The site on the SMc04008-like domain-containing protein poses a problem of mixed chemistry. Its helices and loops set nonpolar side chains among amides and charged groups, so a partner must cover the greasy patches while compensating the polar groups for the water it displaces. The partner here is a helical minibinder of 92 residues.

Target sequence: MATFDELDATTRTELEAAAFRRLLKHLDDNKDVQNIDLMILADFCRNCLSKWLVTAAEQQGTPLEMEAAREYVYGMPYSEWKAHYQGEATPAQLSALNARQAQQKAKAKNKAENKAENKE

Starting binder sequence: SELEEELEELEADIELAEELIEEARKNGVKAVVQDSLDNFTADSEYHTDMFSRVANAKLKHGDNVEYLVRELRKYLREVKRERRRVKRRLAQ

Modelled complex:
């Protein structure tokens, strides 16, 4: 039985792309899930997926603008998605995201300090 | 270099903070909160700190533009101070 990494490179790429398209469809079927909800849960959102496409394009030298990446990820121009589906962030959501980001900042600071001590 | 990368992040955060101050004056606190979320990226410590100030201003003072601008200017002074420290290190 072959592991995923033992598949040929073309097959792996096609499977990863198919899974990514399925992820985008799943998000599109769940537009009521706000980007801030994803940020609270996992520190990413639809805009992060868009930026990851732009970053990957830059790394291979392919021109891709952020707004084109967003249109692909959202299935519509981003201004349209904001007008129809983006809710206003609630106080509870803002508080939760702020608390999560403070946690992540504390974890990054502790990790940097531990790394510096280990080098000495 | 790590210092040159830090300087670039500081310059980007200064520019964004100045833009958010103008946005607050033109379109209010709600627009600034939304723009902060639109520009969310988990890879910038300085962007994260700025968002925390925007979120706290909205949570504590609602749509008070003057309070938000005051907090953004305080943040801007802190980032400019850090930029000065980084520039001094690069000159050594």
């Amino acid at each position: 039985m072959a592991t995923f990494d033992e598949l040929d490179a073309t097959t792996r790429t096609e499977l990863e792309a198919a899974a990514f398209r399925r992820l985008l469809k799943h998000l599109d079927d769940n537009k009521d899930v706000q980007n801030i909800d994803l940020m609270i849960l996992a520190d990413f959102c639809r805009n992060c997926l868009s930026k990851w496409l732009v970053t990957a394009a830059e790394q291979q030298g392919t021109p891709l603008e952020m707004e084109a990446a967003r249109e692909y990820v959202y299935g519509m121009p981003y201004s349209e998605w904001k007008a129809h589906y983006q809710g206003e962030a609630t106080p509870a959501q803002l508080s939760a995201l702020n608390a999560r980001q403070a946690q992540q900042k504390a974890k990054a600071k502790n990790k940097a300090e531990n790394k510096a001590e280990n080098k000495e | 270099s790590e210092l040159e990368e830090e300087l670039e992040e500081l310059e980007a955060d200064i520019e964004l903070a100045e833009e958010l101050i103008e946005e607050a004056r033109k379109n209010g606190v709600k627009a600034v909160v939304q723009d902060s979320l639109d520009n969310f990226t988990a890879d910038s410590e300085y962007h994260t700190d700025m968002f925390s100030r925007v979120a706290n201003a909205k949570l504590k003072h609602g749509d008070n533009v003057e309070y938000l601008v005051r907090e953004l200017r305080k943040y801007l002074r802190e980032v400019k101070r850090e930029r000065r420290r980084v520039k001094r290190r690069l000159a050594q």

All structures and binding changes come from a computational model that assesses predicted interfaces; none is measured. Each step mutates the working design, the best variant so far, and is compared with it.

## Step 1: F51N and Y75F

With F51N and Y75F, the binder is predicted to grip the target worse. F51, on binder helix 3, rests against target L97 and Q101, whereas the smaller, polar asparagine only grazes Q101. Position 75, on helix 4, makes no lasting contact in either form, so lost packing at 51 is the likelier cause. Neither mutation is kept.

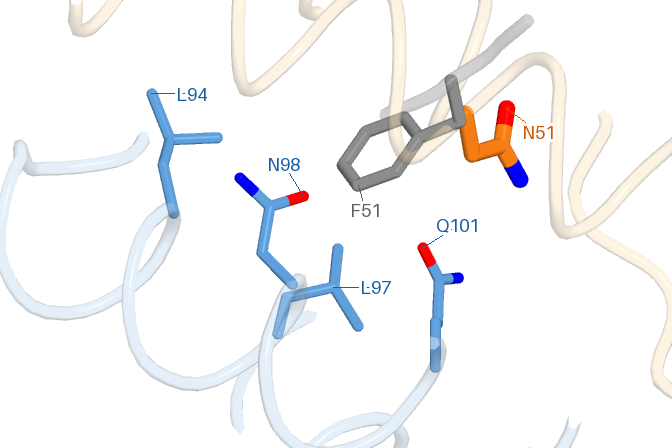
F51N beside target L94, L97, N98 and Q101, with the old side chain gray, the new one orange and target residues blue. Dashes in these pictures mark polar contacts in a single prediction; the discussion ignores those that don't recur across predictions.

## Step 2: A42K

In this model, A42K appears to leave the binder no better or worse at binding. The loop alanine brushes target D43. Lysine could in principle pair with that carboxylate, but it finds no stable partner, and alanine stays.

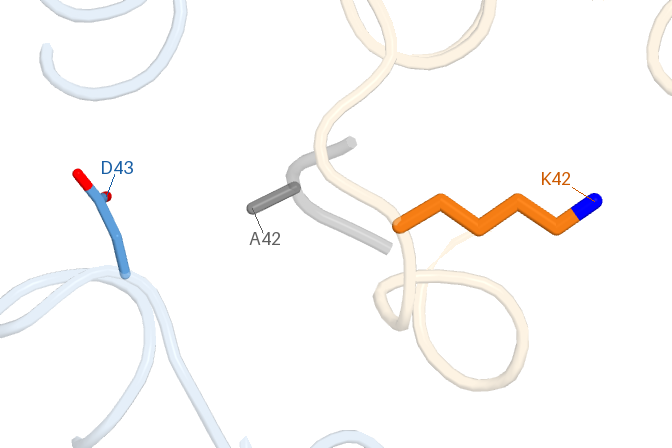
A42K near target D43.

## Step 3: D38T

With D38T introduced, the predicted affinity falls. D38, on binder helix 2, lies against target Y78, hydrogen-bonds to it, forms a salt bridge with target K82 and has a backbone hydrogen bond with target R70. Threonine makes only glancing contact with target N47. A neutral, branched side chain probably cannot organize this network as a carboxylate does. D38 remains.

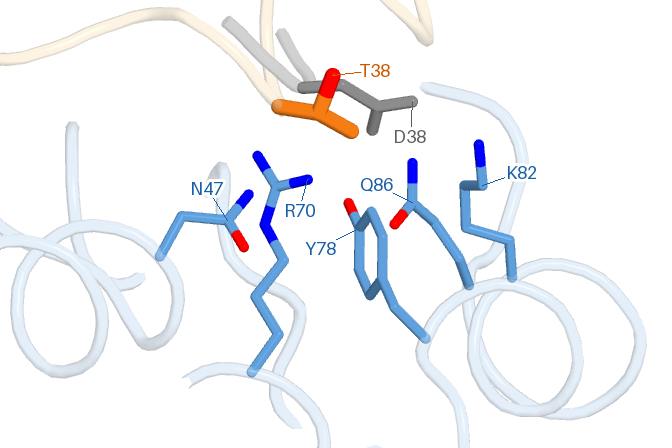
D38T among target N47, R70, Y78, K82 and Q86.

## Step 4: F51M and S52I

Our model suggests that F51M with S52I enhances recognition of the target. The flexible methionine keeps contact with target L97 and trades Q101 for M39. Where serine merely skims target N98 and Q101, isoleucine sits against both and reaches L97. Broader packing plausibly explains the gain, though neither mutation is tested alone. Both enter the working design.

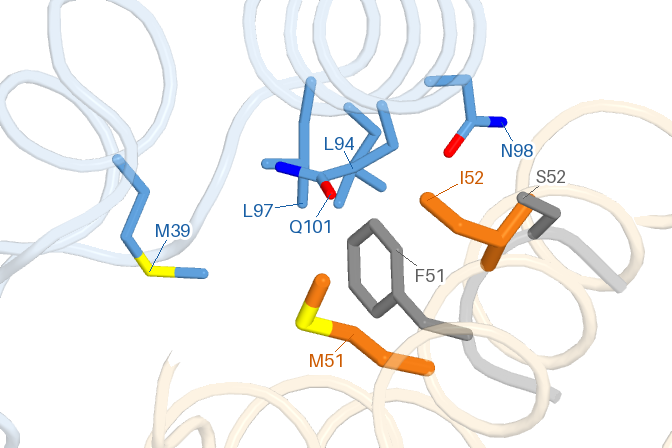
F51M and S52I with target M39, L97, N98 and Q101.

## Step 5: D38I and N56T

Under D38I and N56T, the interface is expected to weaken. Isoleucine leans on target N47 but loses the aspartate's hydrogen bonds to target N47, R70, Y78 and Q86. The binder shifts, and its F40 parts from target D43 and C48. Since threonine at 56 preserves the hydrogen bond to target N98, suspicion falls on position 38. The pair is dropped.

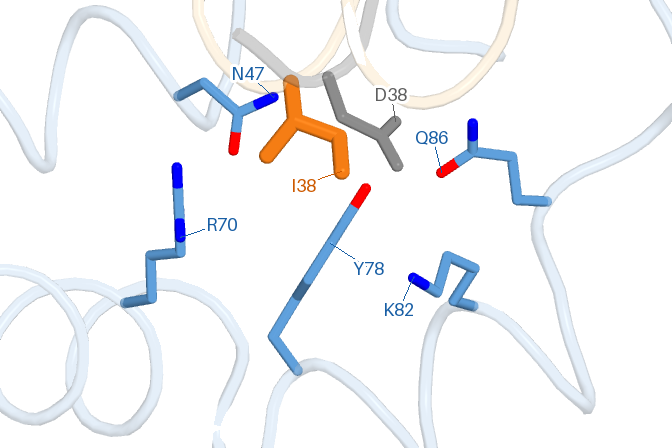
D38I with target N47, R70, Y78 and Q86.

## Step 6: D38W and L59Q

For D38W with L59Q, the prediction is far poorer binding. The model cannot place this variant reliably, so its contacts are unknown. Tryptophan brings a bulky ring to the aspartate's polar network, while glutamine replaces a helix 3 leucine that covers target P91, L94 and S95. Either could be costly, and neither is retained.

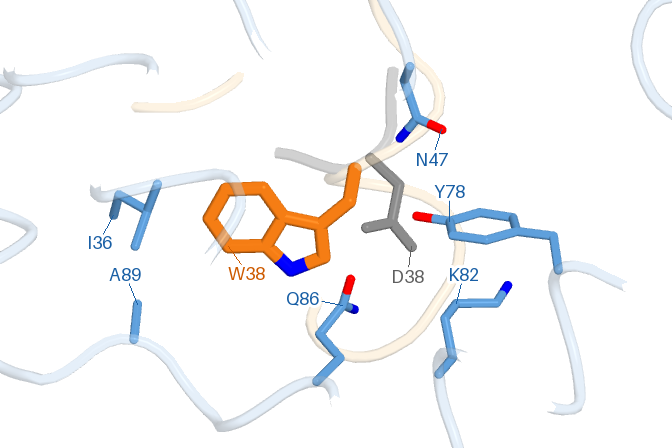
D38W near target N47, Y78, K82 and Q86.

## Step 7: I52Q and A55L

With I52Q and A55L, the modelled binder grips the target worse. Glutamine makes only light contacts where isoleucine fits against target L97, N98 and Q101. One turn along helix 3, alanine's contact with target L94 gives way to leucine's with L97 and N98, and binder M51 leaves target M39 and L97 for Q101. The larger leucine may crowd its neighbors, but the two effects are not separated. The working design stands.

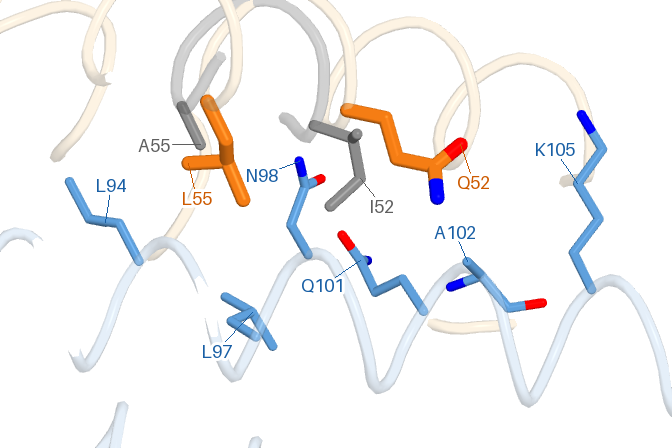
I52Q and A55L facing target L94, L97, N98 and Q101.

## Step 8: M51G and I52T

In this model, M51G and I52T appear to leave the binder worse at binding. Glycine has no side chain to offer target M39 and L97, and threonine scarcely reaches target N98 and Q101. The loss probably reflects thinner packing, perhaps compounded by glycine's tendency to loosen helices. Both are set aside.

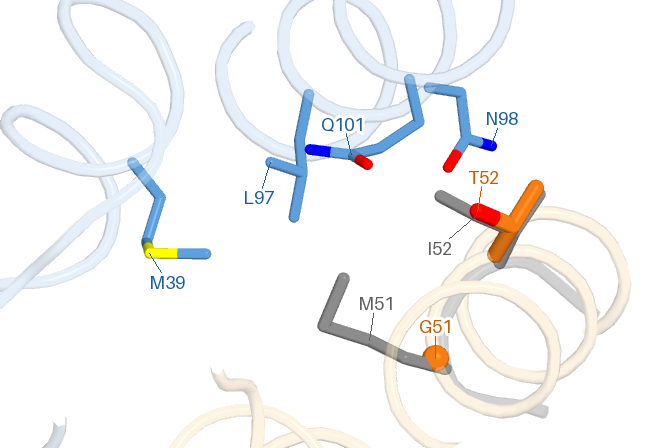
M51G and I52T with target M39, L97, N98 and Q101.

## Step 9: V33A and D38I

With V33A and D38I introduced, the computed affinity falls sharply, and no dependable bound arrangement emerges. In the working design, V33 meets target L94 while D38 holds its hydrogen-bond network. Changing both may remove two supports of binder helix 2 at once. Neither goes forward.

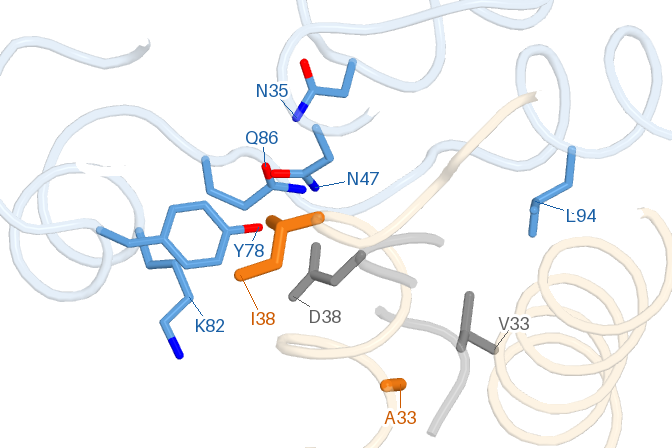
V33A and D38I with target N47, Y78, K82 and L94.

## Step 10: A55N

Our model suggests that A55N enhances recognition. Alanine rests on target L94, whereas asparagine lies against target N98 and hydrogen-bonds to it. Amides both donate and accept hydrogen bonds, so this pairing is a plausible source of the gain. Elsewhere, binder L37 gains target M39 and binder A42 settles against target D43, although binder M51 loosens from target M39 and L97. N55 joins the working design.

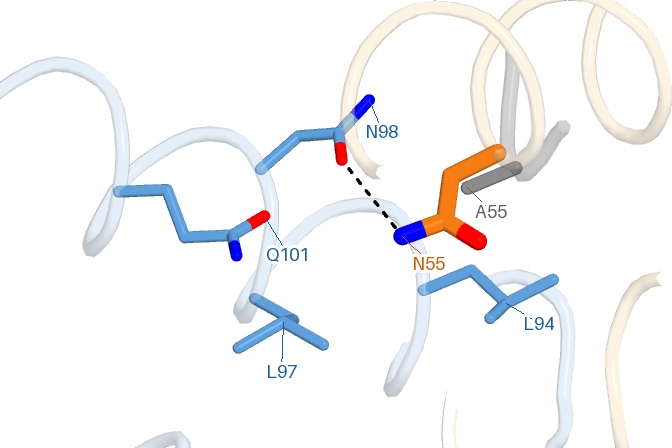
A55N beside target L94, L97 and N98.

## Step 11: F40Y and M51N

Under F40Y and M51N, the interface is predicted to become weaker. In the binder's loop, tyrosine keeps phenylalanine's contacts with target M39, D43 and C48 and adds a hydrogen bond to that aspartate. Asparagine replaces a lightly engaged methionine and hydrogen-bonds to target Q101. These added contacts do not explain the decline; the cost of stripping water from polar groups might. The pair is discarded.

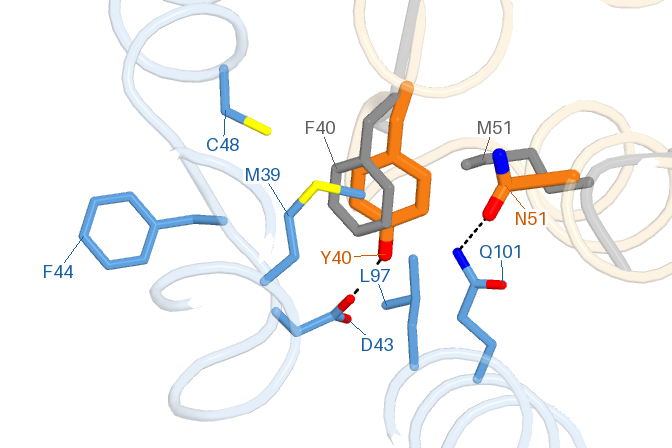
F40Y and M51N with target M39, D43, C48 and Q101.

## Step 12: E15A and D35R

For E15A with D35R, the computed result is essentially unchanged binding. Neither position, on binder helices 1 and 2 respectively, engages the target before or after, which may be why even a charge reversal is tolerated. Neither mutation is adopted.

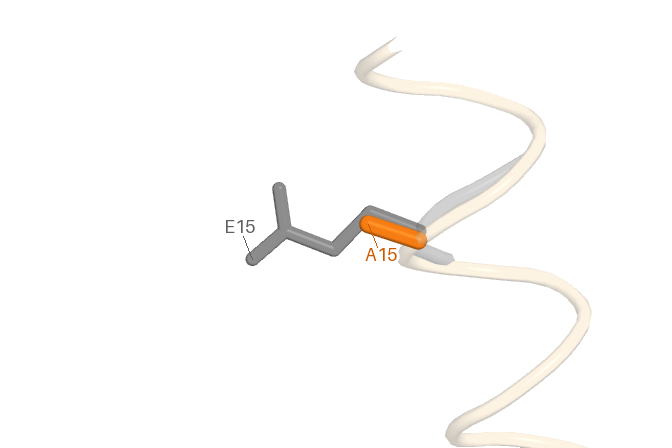
E15A, with no target residue close enough to draw.

## Step 13: E2S and F40T

With E2S and F40T, the binder is expected to grip the target far worse. Position 2 stays clear of the interface. The ring of F40 spans target M39, D43 and C48, while threonine retains only M39, and binder A42 also loses target D43. Removal of the broad aromatic surface is the likely cause. The working design is unchanged.

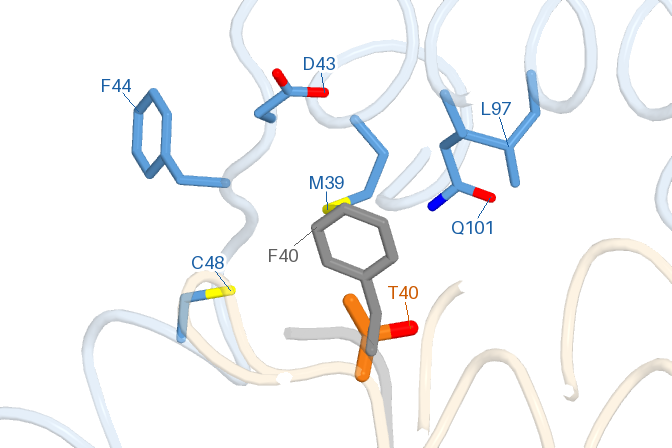
F40T beside target M39, D43, F44 and C48.

## Step 14: A42G and K58E

In this model, A42G and K58E appear to leave the binder better at binding. Both positions actually lose contact: glycine gives up target D43 and just brushes C48, while glutamate largely withdraws from lysine's partner, target L94.

Elsewhere, binder D38 hydrogen-bonds to target Q86, binder T41 meets target K51, and binder M51 returns to target M39. Against this, binder L37 and F40 lose target M39 and D43, respectively. Glycine may let the loop settle differently, but the contacts do not say which mutation helps. Both are carried forward.

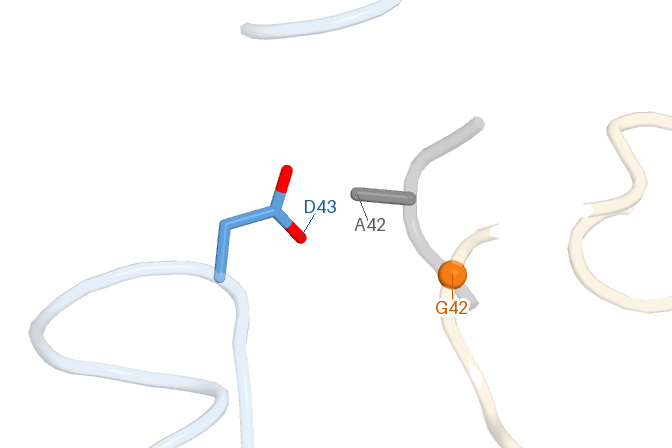
A42G near target D43.

## Step 15: I52Y

With I52Y introduced, the predicted affinity holds about steady. Tyrosine keeps the packing and backbone hydrogen bond with target N98 but releases Q101. Binder N55 loses its packing, and N56 its hydrogen bond, with target N98, perhaps offset by binder F40 regaining target D43. Isoleucine stays.

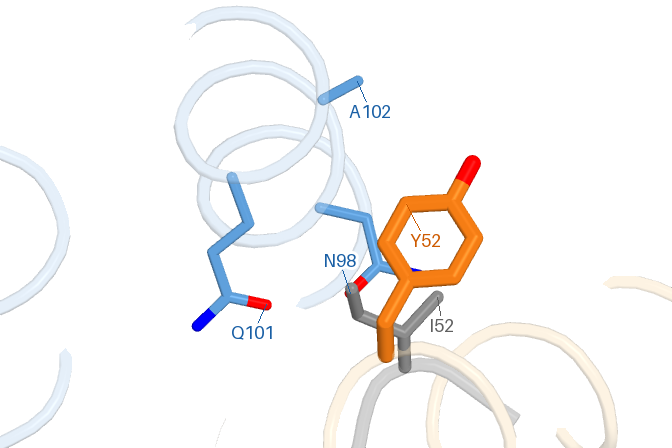
I52Y beside target N98, Q101 and A102.

## Step 16: I52S and N64D

Under I52S and N64D, the modelled interface becomes neither stronger nor weaker. Serine gives up packing against target N98 and Q101 but keeps the backbone hydrogen bond to N98, and binder loop position 64 remains out of contact. Bulk at 52 thus seems dispensable in this working design, even though isoleucine arrived as part of a favorable pair. Neither mutation is kept.

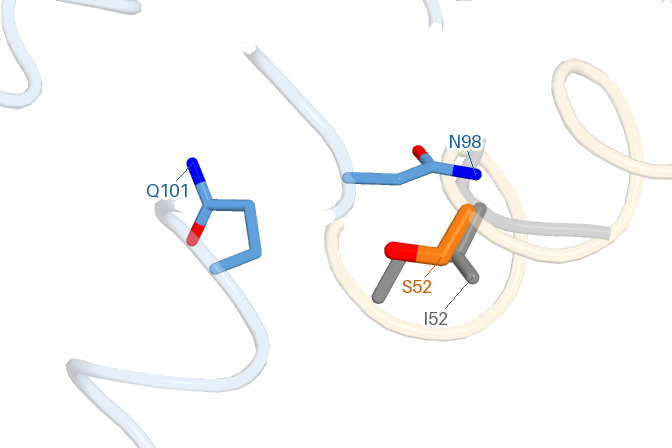
I52S beside target N98 and Q101.

## Step 17: D43E and M51I

Our model suggests that D43E with M51I greatly hinders recognition. Binder loop residue 43 rests against target K51 as either acid. Methionine at 51 bridges target M39 and L97, whereas isoleucine only grazes L97 and N98. Binder L37 also loses target I36, and D38 its hydrogen bond to target Q86. Isoleucine, branched near the backbone, may lack methionine's reach, though D43E could share the blame. Both are rejected.

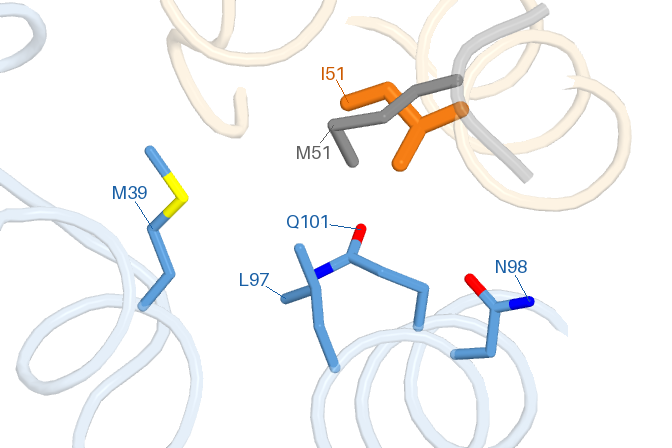
M51I among target M39, L97, N98 and Q101.

## The resulting design

The best design overall carries A42G, F51M, S52I, A55N and K58E. It is predicted to bind far better than the start, and its interface is modelled with confidence.

Final binder sequence: SELEEELEELEADIELAEELIEEARKNGVKAVVQDSLDNFTGDSEYHTDMMIRVNNAELKHGDNVEYLVRELRKYLREVKRERRRVKRRLAQ

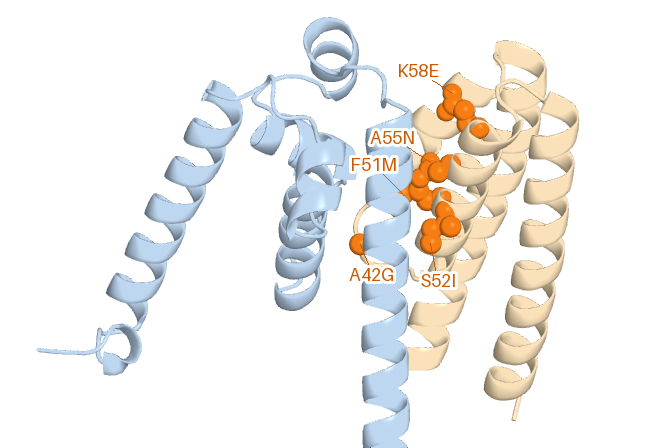
The final complex, with the target pale blue, the binder pale orange and side chains that differ from the start as orange spheres.

## What the target asks of a binder

The predictions favor polar side chains at two anchors. Aspartate at binder position 38 engages target N47, R70, Y78, K82 and Q86, and every variant that replaces it fares worse. Asparagine at 55, alongside binder N56, supplies an amide partner for target N98. Salt bridges from binder K30 and D49 to target E88 and K105 accompany these anchors, though neither is tested directly.

The favored nonpolar contacts are phenylalanine at 40, over target M39 and C48, and flexible methionine at 51, between target M39 and L97. Binder V33 and L59 cover the patch around target L94. These preferences rest on paired mutations and are less certain. Position 52 is more permissive, accepting serine or tyrosine in the final setting, where its backbone hydrogen bond survives.

The predictions argue against neutral or bulky replacements at 38, a small polar residue at 40, and glycine, asparagine or isoleucine at 51. They favor adding hydrogen bonds where the target offers a polar partner, provided the nonpolar side chains at 40 and 51 stay in place.